# Editing an antibody against an IclR family regulator

The target was an IclR family transcriptional regulator from Gammaproteobacteria.

Target sequence: MRLDPISHIHRENNPQFIASLARGLELLRCFSANNQVLGNQELAKMTGLPKPTIARITNTLVSLGYLKQLPNSTKYTLDIGVLSLGYAALSNISIRNIAHQYMEEMSQYVQA

Starting antibody Fv, numbered sequentially along each chain: VH: QVQLVQSGAEVKKPGASVKVSCKASGYTSTYVFTHWVRQAPGQGLEWIGEFFLLLRRTNYNEKFKSKATMTVDTSTNTAYMELSSLRSEDTAVYYCASQLFGGRDGSQFYWGQGTLVTVSS VL: DIQMTQSPSSLSASVGDRVTITCSASSSDGFLYWYQQKPGKAPKLLIYDASNLASGVPSRFSGSGSGTDYTFTISSLQPEDIATYYCQQDGVDSSTFGQGTKVEIK

This is the structural model for those sequences.
Amino acid sequence: MRLDPISHIHRENNPQFIASLARGLELLRCFSANNQVLGNQELAKMTGLPKPTIARITNTLVSLGYLKQLPNSTKYTLDIGVLSLGYAALSNISIRNIAHQYMEEMSQYVQA
Amino acid sequence: QVQLVQSGAEVKKPGASVKVSCKASGYTSTYVFTHWVRQAPGQGLEWIGEFFLLLRRTNYNEKFKSKATMTVDTSTNTAYMELSSLRSEDTAVYYCASQLFGGRDGSQFYWGQGTLVTVSS
Amino acid sequence: DIQMTQSPSSLSASVGDRVTITCSASSSDGFLYWYQQKPGKAPKLLIYDASNLASGVPSRFSGSGSGTDYTFTISSLQPEDIATYYCQQDGVDSSTFGQGTKVEIK
């Protein structure tokens, strides 16, 4: 499943949009299965934010347990706080409903 | 295998527009900057701009801000660059290049084969 | 604008020679890349982030340096290494190529 890009156009049309929150979440989205370890220079390139702004965001996310700095390194990886959010989201998925959907689809295919 | 396949050569008259395509295969990730670079005959490489798909950020070389427009169609994994108000000095090979962020050590570049755009009266 | 000064603009060497090309940037902000380009072909990435070999690139190619001064080396020049070589500094919101170094065999 492809993750859709975040649009910046809607920020100007929504006075309730919290830009600092979006910047933190965009920085977290820079990490992926194929991009697990990132430093401030890589994060600055990806987000387009100044390095001092990146440093403040990463410091905050480390303090909150969403990022951790690797030992003897200036680079970061996602921390267990992100896993907890992911687990909460997965707990809302009913595996039985998914299984019923596949079984129903297979029944229709076989009857054809 | 990452591959970038660009549209074919174009011949245009001054004042016309051209739209070059760059179809990517071998990846579908949004963690990519697509760069456009040109090379006039016998000259070096000149950076036009970049488009970061994840955040839909664009940066243009100031020289090209009023001339080039970069877009991406995610449904076909194809990048486009449109050049307007063509002049003879715009005659060049135009390359797309994908900068993929992966692994521990930064990003790598993959290049298309180039599209020759010739502008003559 | 970031300026990249690449030196020399051309060189001629014998098979087996050590070849060195330098790049100096007006700014230290960005990732540095080295490319090989043969006539009629697209550039091919050799070195990323100043010193890392790209996949499938022979070990005779290497890069070093940091900040504003970078060096690219071919430890033992081969006939297939005839090409023009470029450096690129890729920054946060812009990117710049050096003017190129044409490498020939004597």
């Amino acid at each position: 499943m492809r993750l859709d890009p975040i649009s910046h156009i809607h920020r100007e049309n929504n006075p309730q949009f919290i830009a600092s929150l979006a910047r933190g979440l965009e920085l977290l989205r820079c990490f992926s299965a194929n991009n697990q370890v990132l430093g401030n220079q890589e994060l600055a390139k990806m987000t387009g934010l100044p390095k001092p702004t990146i440093a403040r965001i990463t410091n905050t996310l480390v303090s909150l347990g969403y990022l951790k700095q690797l030992p003897n390194s200036t680079k970061y990886t996602l921390d267990i706080g992100v896993l907890s959010l992911g687990y909460a989201a997965l707990s809302n998925i009913s595996i039985r409903n998914i299984a019923h959907q596949y079984m129903e689809e297979m029944s229709q295919y076989v009857q054809a | 295998q990452v591959q970038l396949v660009q549209s074919g050569a174009e011949v245009k008259k001054p004042g016309a527009s051209v739209k070059v395509s760059c179809k990517a295969s071998g990846y579908t990730s949004t963690y990519v900057f697509t760069h456009w670079v040109r090379q006039a005959p016998g000259q070096g490489l000149e950076w036009i701009g970049e488009f970061f798909l994840l955040l839909r950020r664009t940066n243009y070389n100031e020289k090209f801000k009023s001339k080039a427009t970069m877009t991406v169609d995610t449904s076909t994994n194809t990048a486009y660059m449109e050049l307007s108000s063509l002049r003879s000095e715009d005659t060049a090979v135009y390359y797309c290049a994908s900068q993929l962020f992966g692994g521990r050590d930064g990003s790598q570049f993959y290049w298309g084969q180039g599209t020759l755009v010739t502008v003559s009266s | 604008d970031i300026q990249m000064t690449q030196s020399p603009s051309s060189l001629s060497a014998s098979v087996g020679d050590r070849v060195t090309i330098t790049c100096s940037a007006s700014s230290s902000d960005g990732f540095l890349y080295w490319y090989q380009q043969k006539p009629g072909k697209a550039p091919k990435l050799l070195i990323y982030d100043a010193s890392n070999l790209a996949s499938g690139v022979p070990s005779r190619f290497s890069g070093s340096g940091s900040g504003t001064d970078y060096t690219f080396t071919i430890s033992s020049l081969q006939p297939e290494d005839i090409a023009t070589y470029y450096c690129q500094q890729d920054g946060v919101d812009s990117s710049t190529f050096g003017q190129g170094t044409k490498v020939e065999i004597k």

All structures and binding effects here were inferred by computation, not observed in experiments.

## CDR-H2 and its neighbours

The first mutant combined heavy-chain L54T and L55E with light-chain F31K. The leucines had rested against target R29 and E26, respectively, and the phenylalanine against target Q41, E42 and K45. The combination was likely a setback. No reliable binding arrangement emerged. Placing glutamate near target E26 and lysine near target K45 may have traded useful packing for charge repulsion.

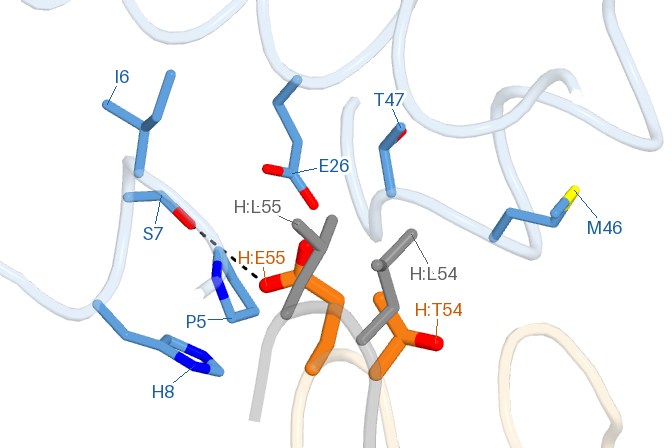
Heavy-chain L54T and L55E near target E26, M46 and T47, with old side chains gray, new ones orange and target residues blue. Each close-up shows one of several predicted models, with close polar atoms joined by dashes; only those that persist from model to model count as bonds in the text.

The next mutant carried heavy-chain L55R, R56S and F101L, at positions that had touched target E26, P5 and M46, respectively. Its predicted grip neither tightened nor loosened appreciably. The arginine formed a salt bridge with target E26, and the leucine lay against target K45 and M46 while its backbone hydrogen-bonded to N35. The serine made no lasting contact, and losses elsewhere may have offset the gains.

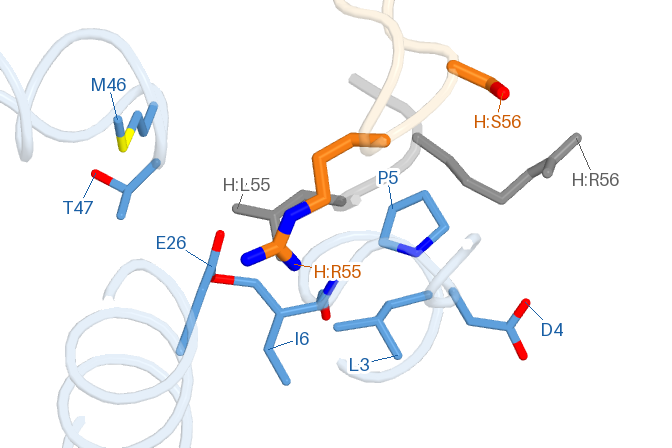
Heavy-chain L55R and R56S near target P5, I6 and E26.

Heavy-chain L55R was then paired with F52Y, replacing the leucine beside target E26 and a ring resting on target M46. This complex was predicted to form less readily. The arginine again paired with target E26, and the tyrosine added a hydrogen bond to the M46 backbone. However, the antibody shifted, and heavy-chain R57 lost its own bond to that backbone. The new hydrogen bond may simply have displaced an existing one.

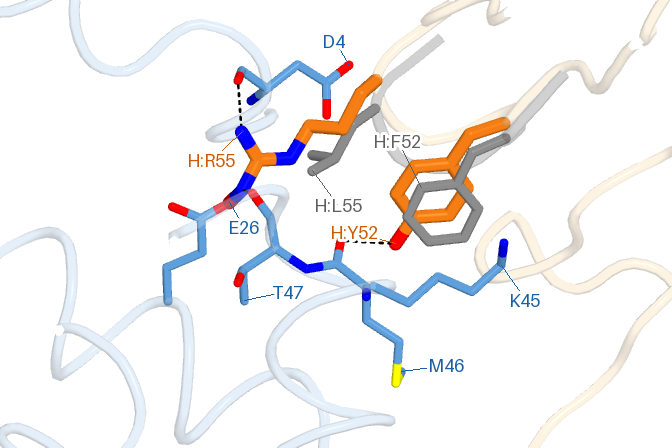
Heavy-chain F52Y and L55R near target E26, M46 and T47, with the old binder laid onto the new pose.

Another mutant had just heavy-chain L55R and F101L, changing the residues against target E26 and M46. In predicted binding, it was neither a gain nor a loss relative to the best design so far, still the starting antibody. In a shifted pose, the salt bridge to target E26 returned and the leucine touched E42, K45 and M46. Heavy-chain F33 lost target M46 and heavy-chain G103 lost target N34, suggesting an even exchange.

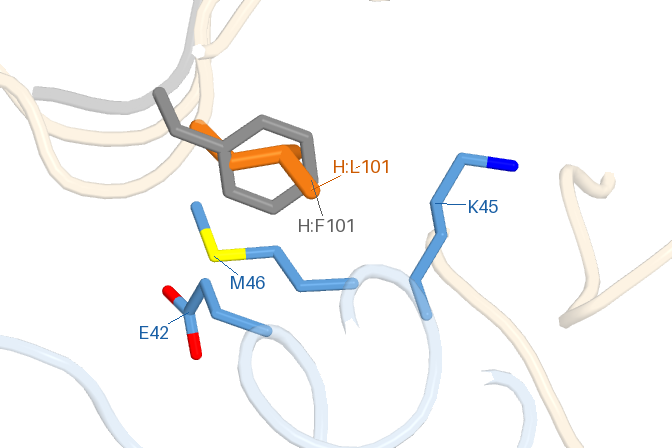
Heavy-chain F101L beside target E42, K45 and M46, with the old binder laid onto the new pose.

## CDR-L1 and the tip of CDR-H2

Light-chain G30D came next, alongside heavy-chain L55R. The glycine's backbone had hydrogen-bonded to target Q41, and the leucine had touched target E26. The pair was likely a wash. The new aspartate took over the salt bridge to target K51 from light-chain D29, which bonded to target Q41 instead. The neighbours had essentially swapped jobs, while the arginine only grazed the target.

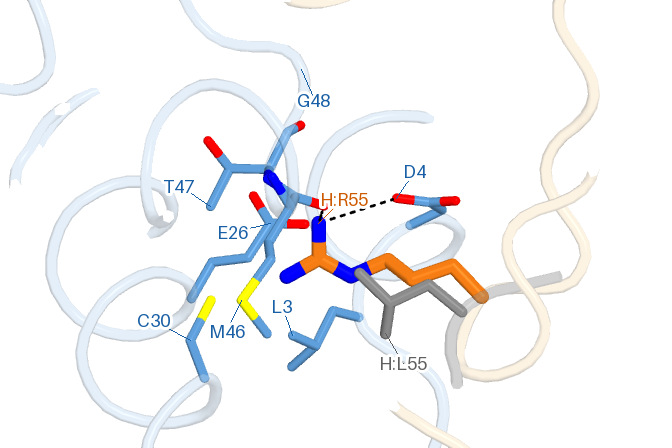
Heavy-chain L55R near target E26, C30 and M46, with the old binder laid onto the new pose.

The following mutant combined heavy-chain L55R and R56S with light-chain G30D, at sites that had contacted target E26, P5 and Q41. Its modelled grip stayed about the same. The light-chain swap recurred, the antibody shifted, and the new arginine settled on target P5, which the serine no longer held. Again, contacts seemed to have been redistributed with little gain.

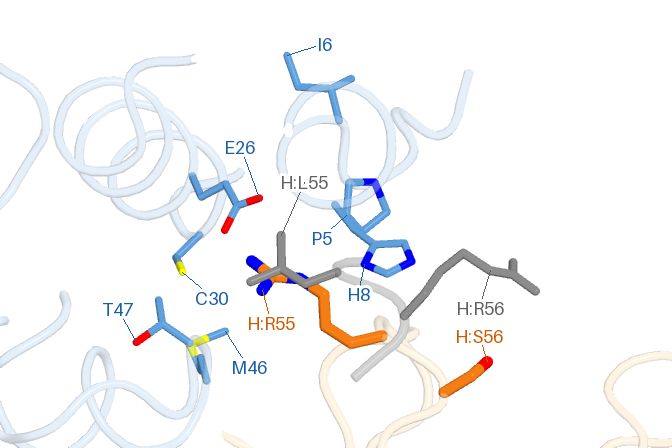
Heavy-chain L55R and R56S near target P5, I6 and E26.

Heavy-chain L54F, L55R and R56S together replaced the side chains against target R29, E26 and P5. The complex was expected to form about as readily as before. The arginine bridged to target E26, but the phenylalanine only brushed R29 and the serine found no stable partner. The salt bridge apparently did no more than cover the lost contacts.

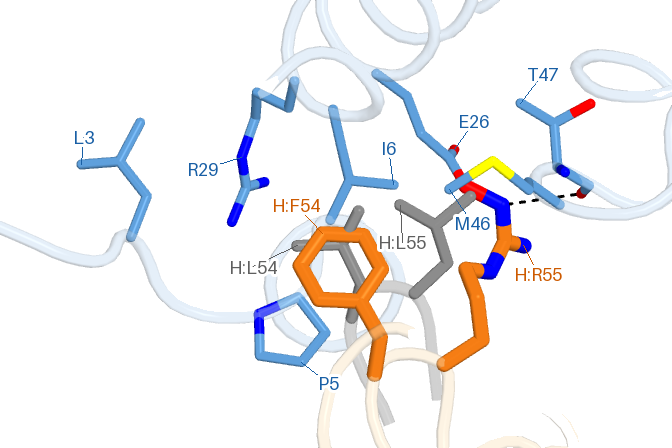
Heavy-chain L54F and L55R near target E26 and R29.

## Around target R29 and K45

The next edits were heavy-chain L54D, R57S and Q99E. L54 had touched target R29, Q99 had skimmed target K45, and R57 had hydrogen-bonded to the backbone of target K45, M46 and T47. In predicted binding, this was a large step backward from the best design so far. The model found no convincing pose. Serine is too short to replace arginine's reach to those backbone oxygens, a plausible cause, although the acidic edits could also have contributed.

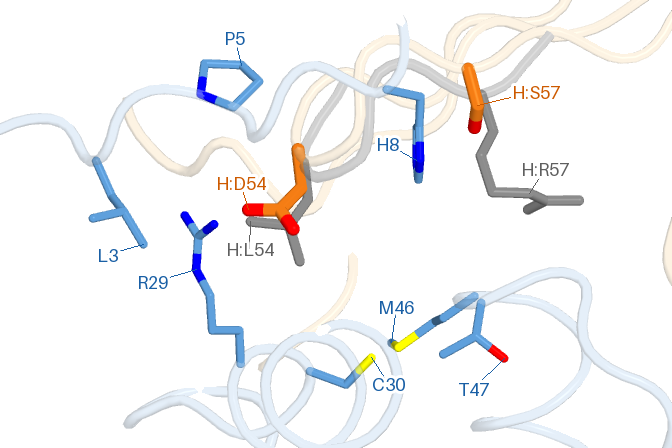
Heavy-chain L54D and R57S near target R29, M46 and T47, with the variant laid onto the earlier design's pose.

Heavy-chain F33D and L55Y were tried with light-chain F31Y. Heavy-chain F33 had covered target K45 and M46, heavy-chain L55 had touched E26, and light-chain F31 had lain across Q41, E42 and K45. The set was likely a setback. Its placement on the target was uncertain. Aspartate would make a poor partner for methionine's greasy side chain, but no edit could be singled out.

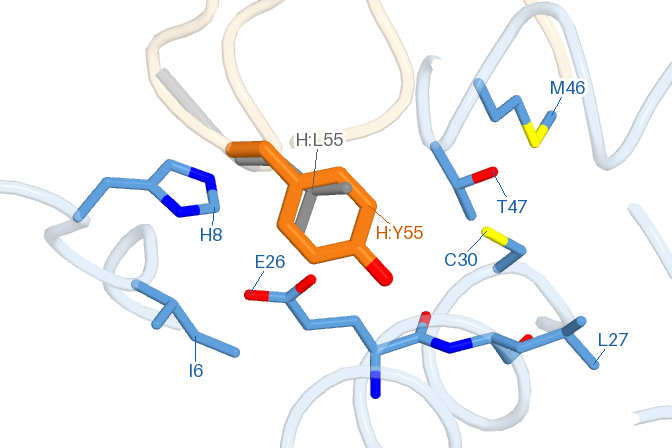
Heavy-chain L55Y near target E26, C30 and M46, with the variant laid onto the earlier design's pose.

Heavy-chain Y31I and R104S followed. The tyrosine had hydrogen-bonded to the backbone of target R29 and leaned on C30 and S32, whereas the arginine had no consistent partner. The predicted grip loosened sharply, and no dependable pose remained. Isoleucine's side chain cannot donate a hydrogen bond, which may explain the loss, though an indirect role for heavy-chain R104 remained possible.

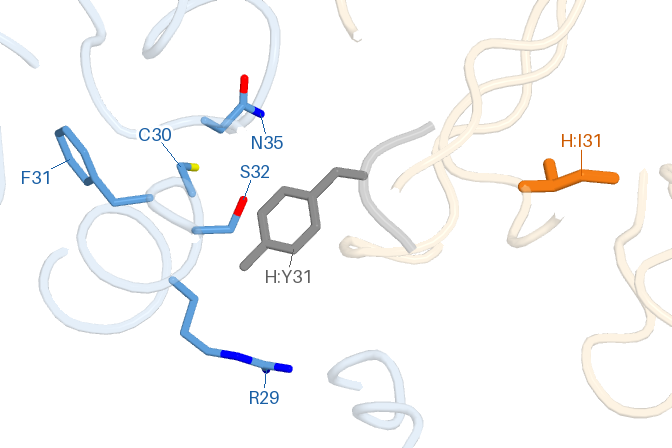
Heavy-chain Y31I near target R29, C30 and S32, with the variant laid onto the earlier design's pose.

Another mutant joined heavy-chain T30Y and H35E with light-chain V92E. The threonine had made no regular contact, the histidine had grazed target K45, and the valine had sat against target A44 and G48. This complex was predicted to form far less readily, with no trustworthy pose. Heavy-chain E50 and light-chain D90 already paired with target K45, so more acids may have overloaded that region while sacrificing the valine's nonpolar fit.

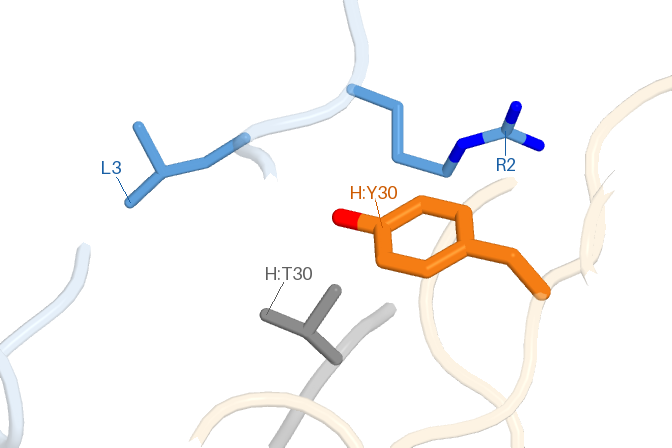
Heavy-chain T30Y near target R2 and L3, with the variant laid onto the earlier design's pose.

## CDR-H1, CDR-H3 and the surrounding loops

Heavy-chain Y31R was combined with L54F and L55R. The tyrosine had bonded to the target R29 backbone and touched C30 and S32, while the leucines had met target R29 and E26. In predicted binding, this was an improvement over the best design so far, and all three edits were carried forward.

The antibody shifted. Heavy-chain R31 preserved the backbone bond and reached target M46, heavy-chain F54 lay against target R29, and heavy-chain R55 bridged to target D4 and E26. Heavy-chain S29 also gained a hydrogen bond to target N35. The earlier mutant with L54F and L55R had made no headway, which pointed toward Y31R, but it had also carried R56S, so the credit stayed shared.

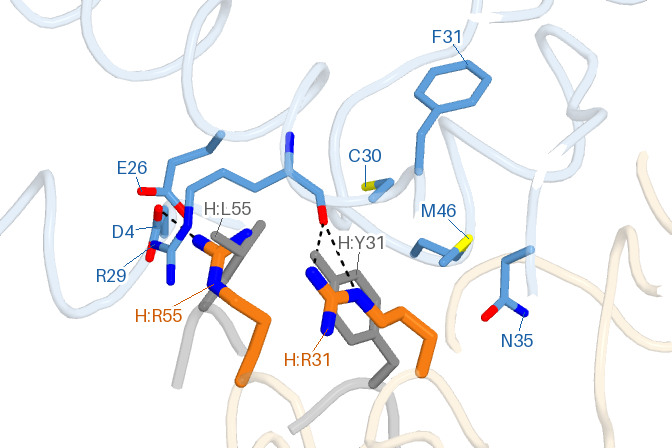
Heavy-chain Y31R and L55R near target D4, E26, R29 and M46.

On this new base, heavy-chain R31Y and Q99E were combined with light-chain G30D. The arginine had held target R29, S32 and M46, the glutamine had skimmed K45, and the glycine had bonded to Q41. The combination was likely a major setback. The tyrosine kept the bond to target R29, and the acids formed salt bridges with target K45 and K51, yet heavy-chain S29 and F101 both lost hydrogen bonds to target N35. Those losses, or crowded negative charge, may have outweighed the new pairings.

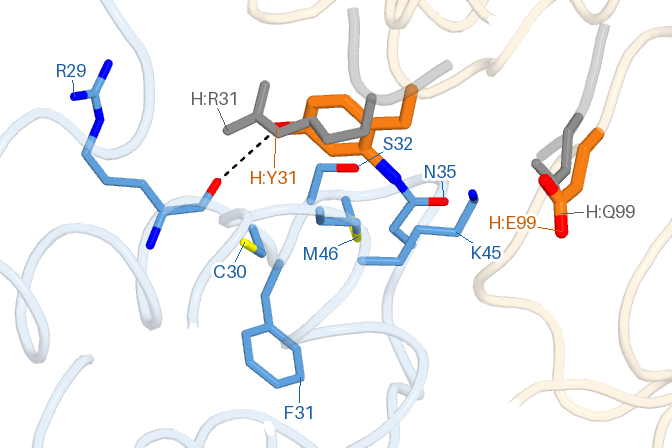
Heavy-chain R31Y and Q99E near target R29, N35, K45 and M46.

Heavy-chain F52Y and F101L were tried next. Both rings had touched target M46, and F101 had also met target E42 and K45 and bonded to N35 through its backbone. The predicted grip tightened, and both edits joined the best design so far. The new residues kept the same partners, so the contacts did not explain the gain. Each edit had appeared earlier without an overall benefit, suggesting that their value depended on the surrounding residues.

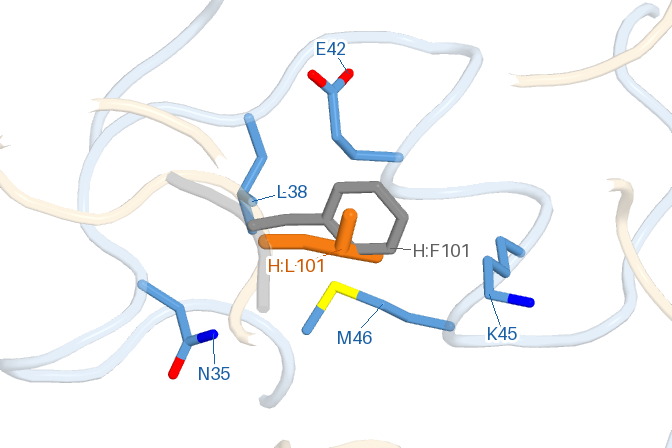
Heavy-chain F101L beside target N35, E42, K45 and M46.

Heavy-chain S29L was then paired with light-chain F31L. The serine had hydrogen-bonded to target S32, N34 and N35, and the phenylalanine had spanned target Q41, E42 and K45. The complex was expected to form less readily, so neither edit was kept. The pose moved, heavy-chain L29 lost its hold on the target, and light-chain L31 no longer reached target K45. Losing the hydroxyl and the broad ring could both have mattered.

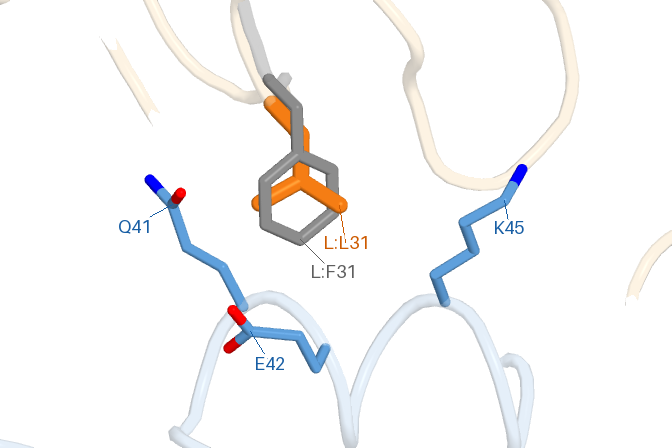
Light-chain F31L beside target Q41, E42 and K45.

Heavy-chain G26A, Y52S and S107H came together in another mutant. The glycine and serine had only brushed target Q111 and E42, while the tyrosine had rested on target M46. In predicted binding, this fell far behind the best design so far. The histidine hydrogen-bonded to target E42, but neither the alanine nor the new serine held the target. The antibody shifted, and heavy-chain S29 lost target S32 and N34. Uncovering the methionine and disturbing CDR-H1 probably cost more than the histidine supplied.

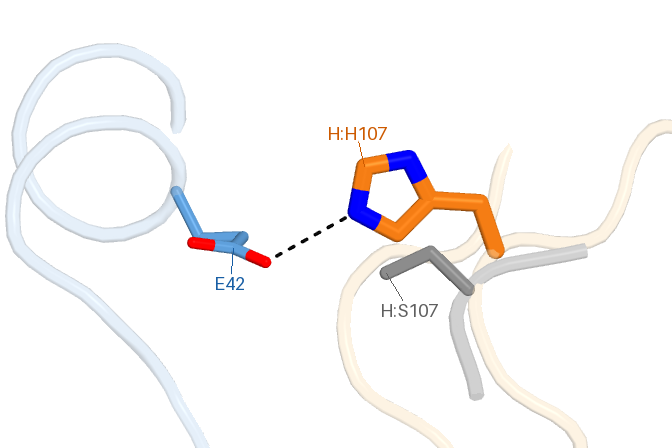
Heavy-chain S107H beside target E42.

## The whole interface

The best design overall carried heavy-chain Y31R, F52Y, L54F, L55R and F101L, with an unchanged light chain. Its predicted binding was far better than the starting antibody's, although the modelled interface was only moderately certain.

Final sequence: VH: QVQLVQSGAEVKKPGASVKVSCKASGYTSTRVFTHWVRQAPGQGLEWIGEFYLFRRRTNYNEKFKSKATMTVDTSTNTAYMELSSLRSEDTAVYYCASQLLGGRDGSQFYWGQGTLVTVSS VL: DIQMTQSPSSLSASVGDRVTITCSASSSDGFLYWYQQKPGKAPKLLIYDASNLASGVPSRFSGSGSGTDYTFTISSLQPEDIATYYCQQDGVDSSTFGQGTKVEIK

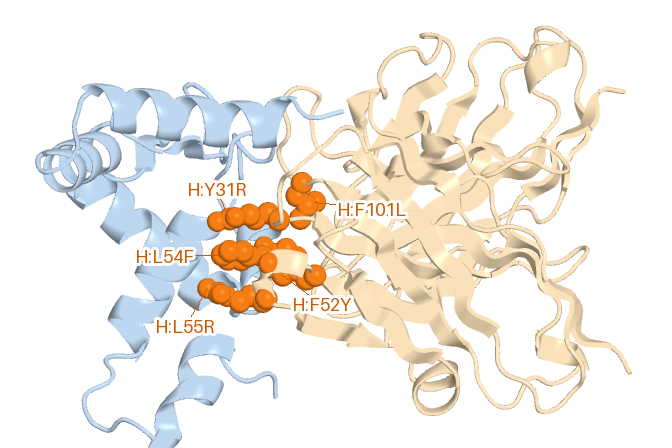
The final complex, with the target pale blue, the binder pale orange and side chains that differ from the start as orange spheres.

The predictions favored a nonpolar cover over target K45 and M46: aromatic rings at heavy-chain 33 and 52 and light-chain 31, leucine at heavy-chain 101, and valine at light-chain 92. Heavy-chain E50 and light-chain D90 answered the charge on target K45, and light-chain D29 paired with target K51.

Around that core, they favored long hydrogen-bond donors at heavy-chain 31 and 57, here arginines, to reach the target backbone at R29 and at K45 and M46. A small polar serine at heavy-chain 29 suited the target loop from S32 to N35. Phenylalanine at heavy-chain 54 against target R29 and arginine at heavy-chain 55 opposite target E26 belonged to the favored combination, though they were not enough in every setting.

The predictions discouraged combinations that added acids near target K45, replaced the core rings with small or charged residues, or removed the donors that reached the target backbone. They favored preserving this network over simply adding another salt bridge.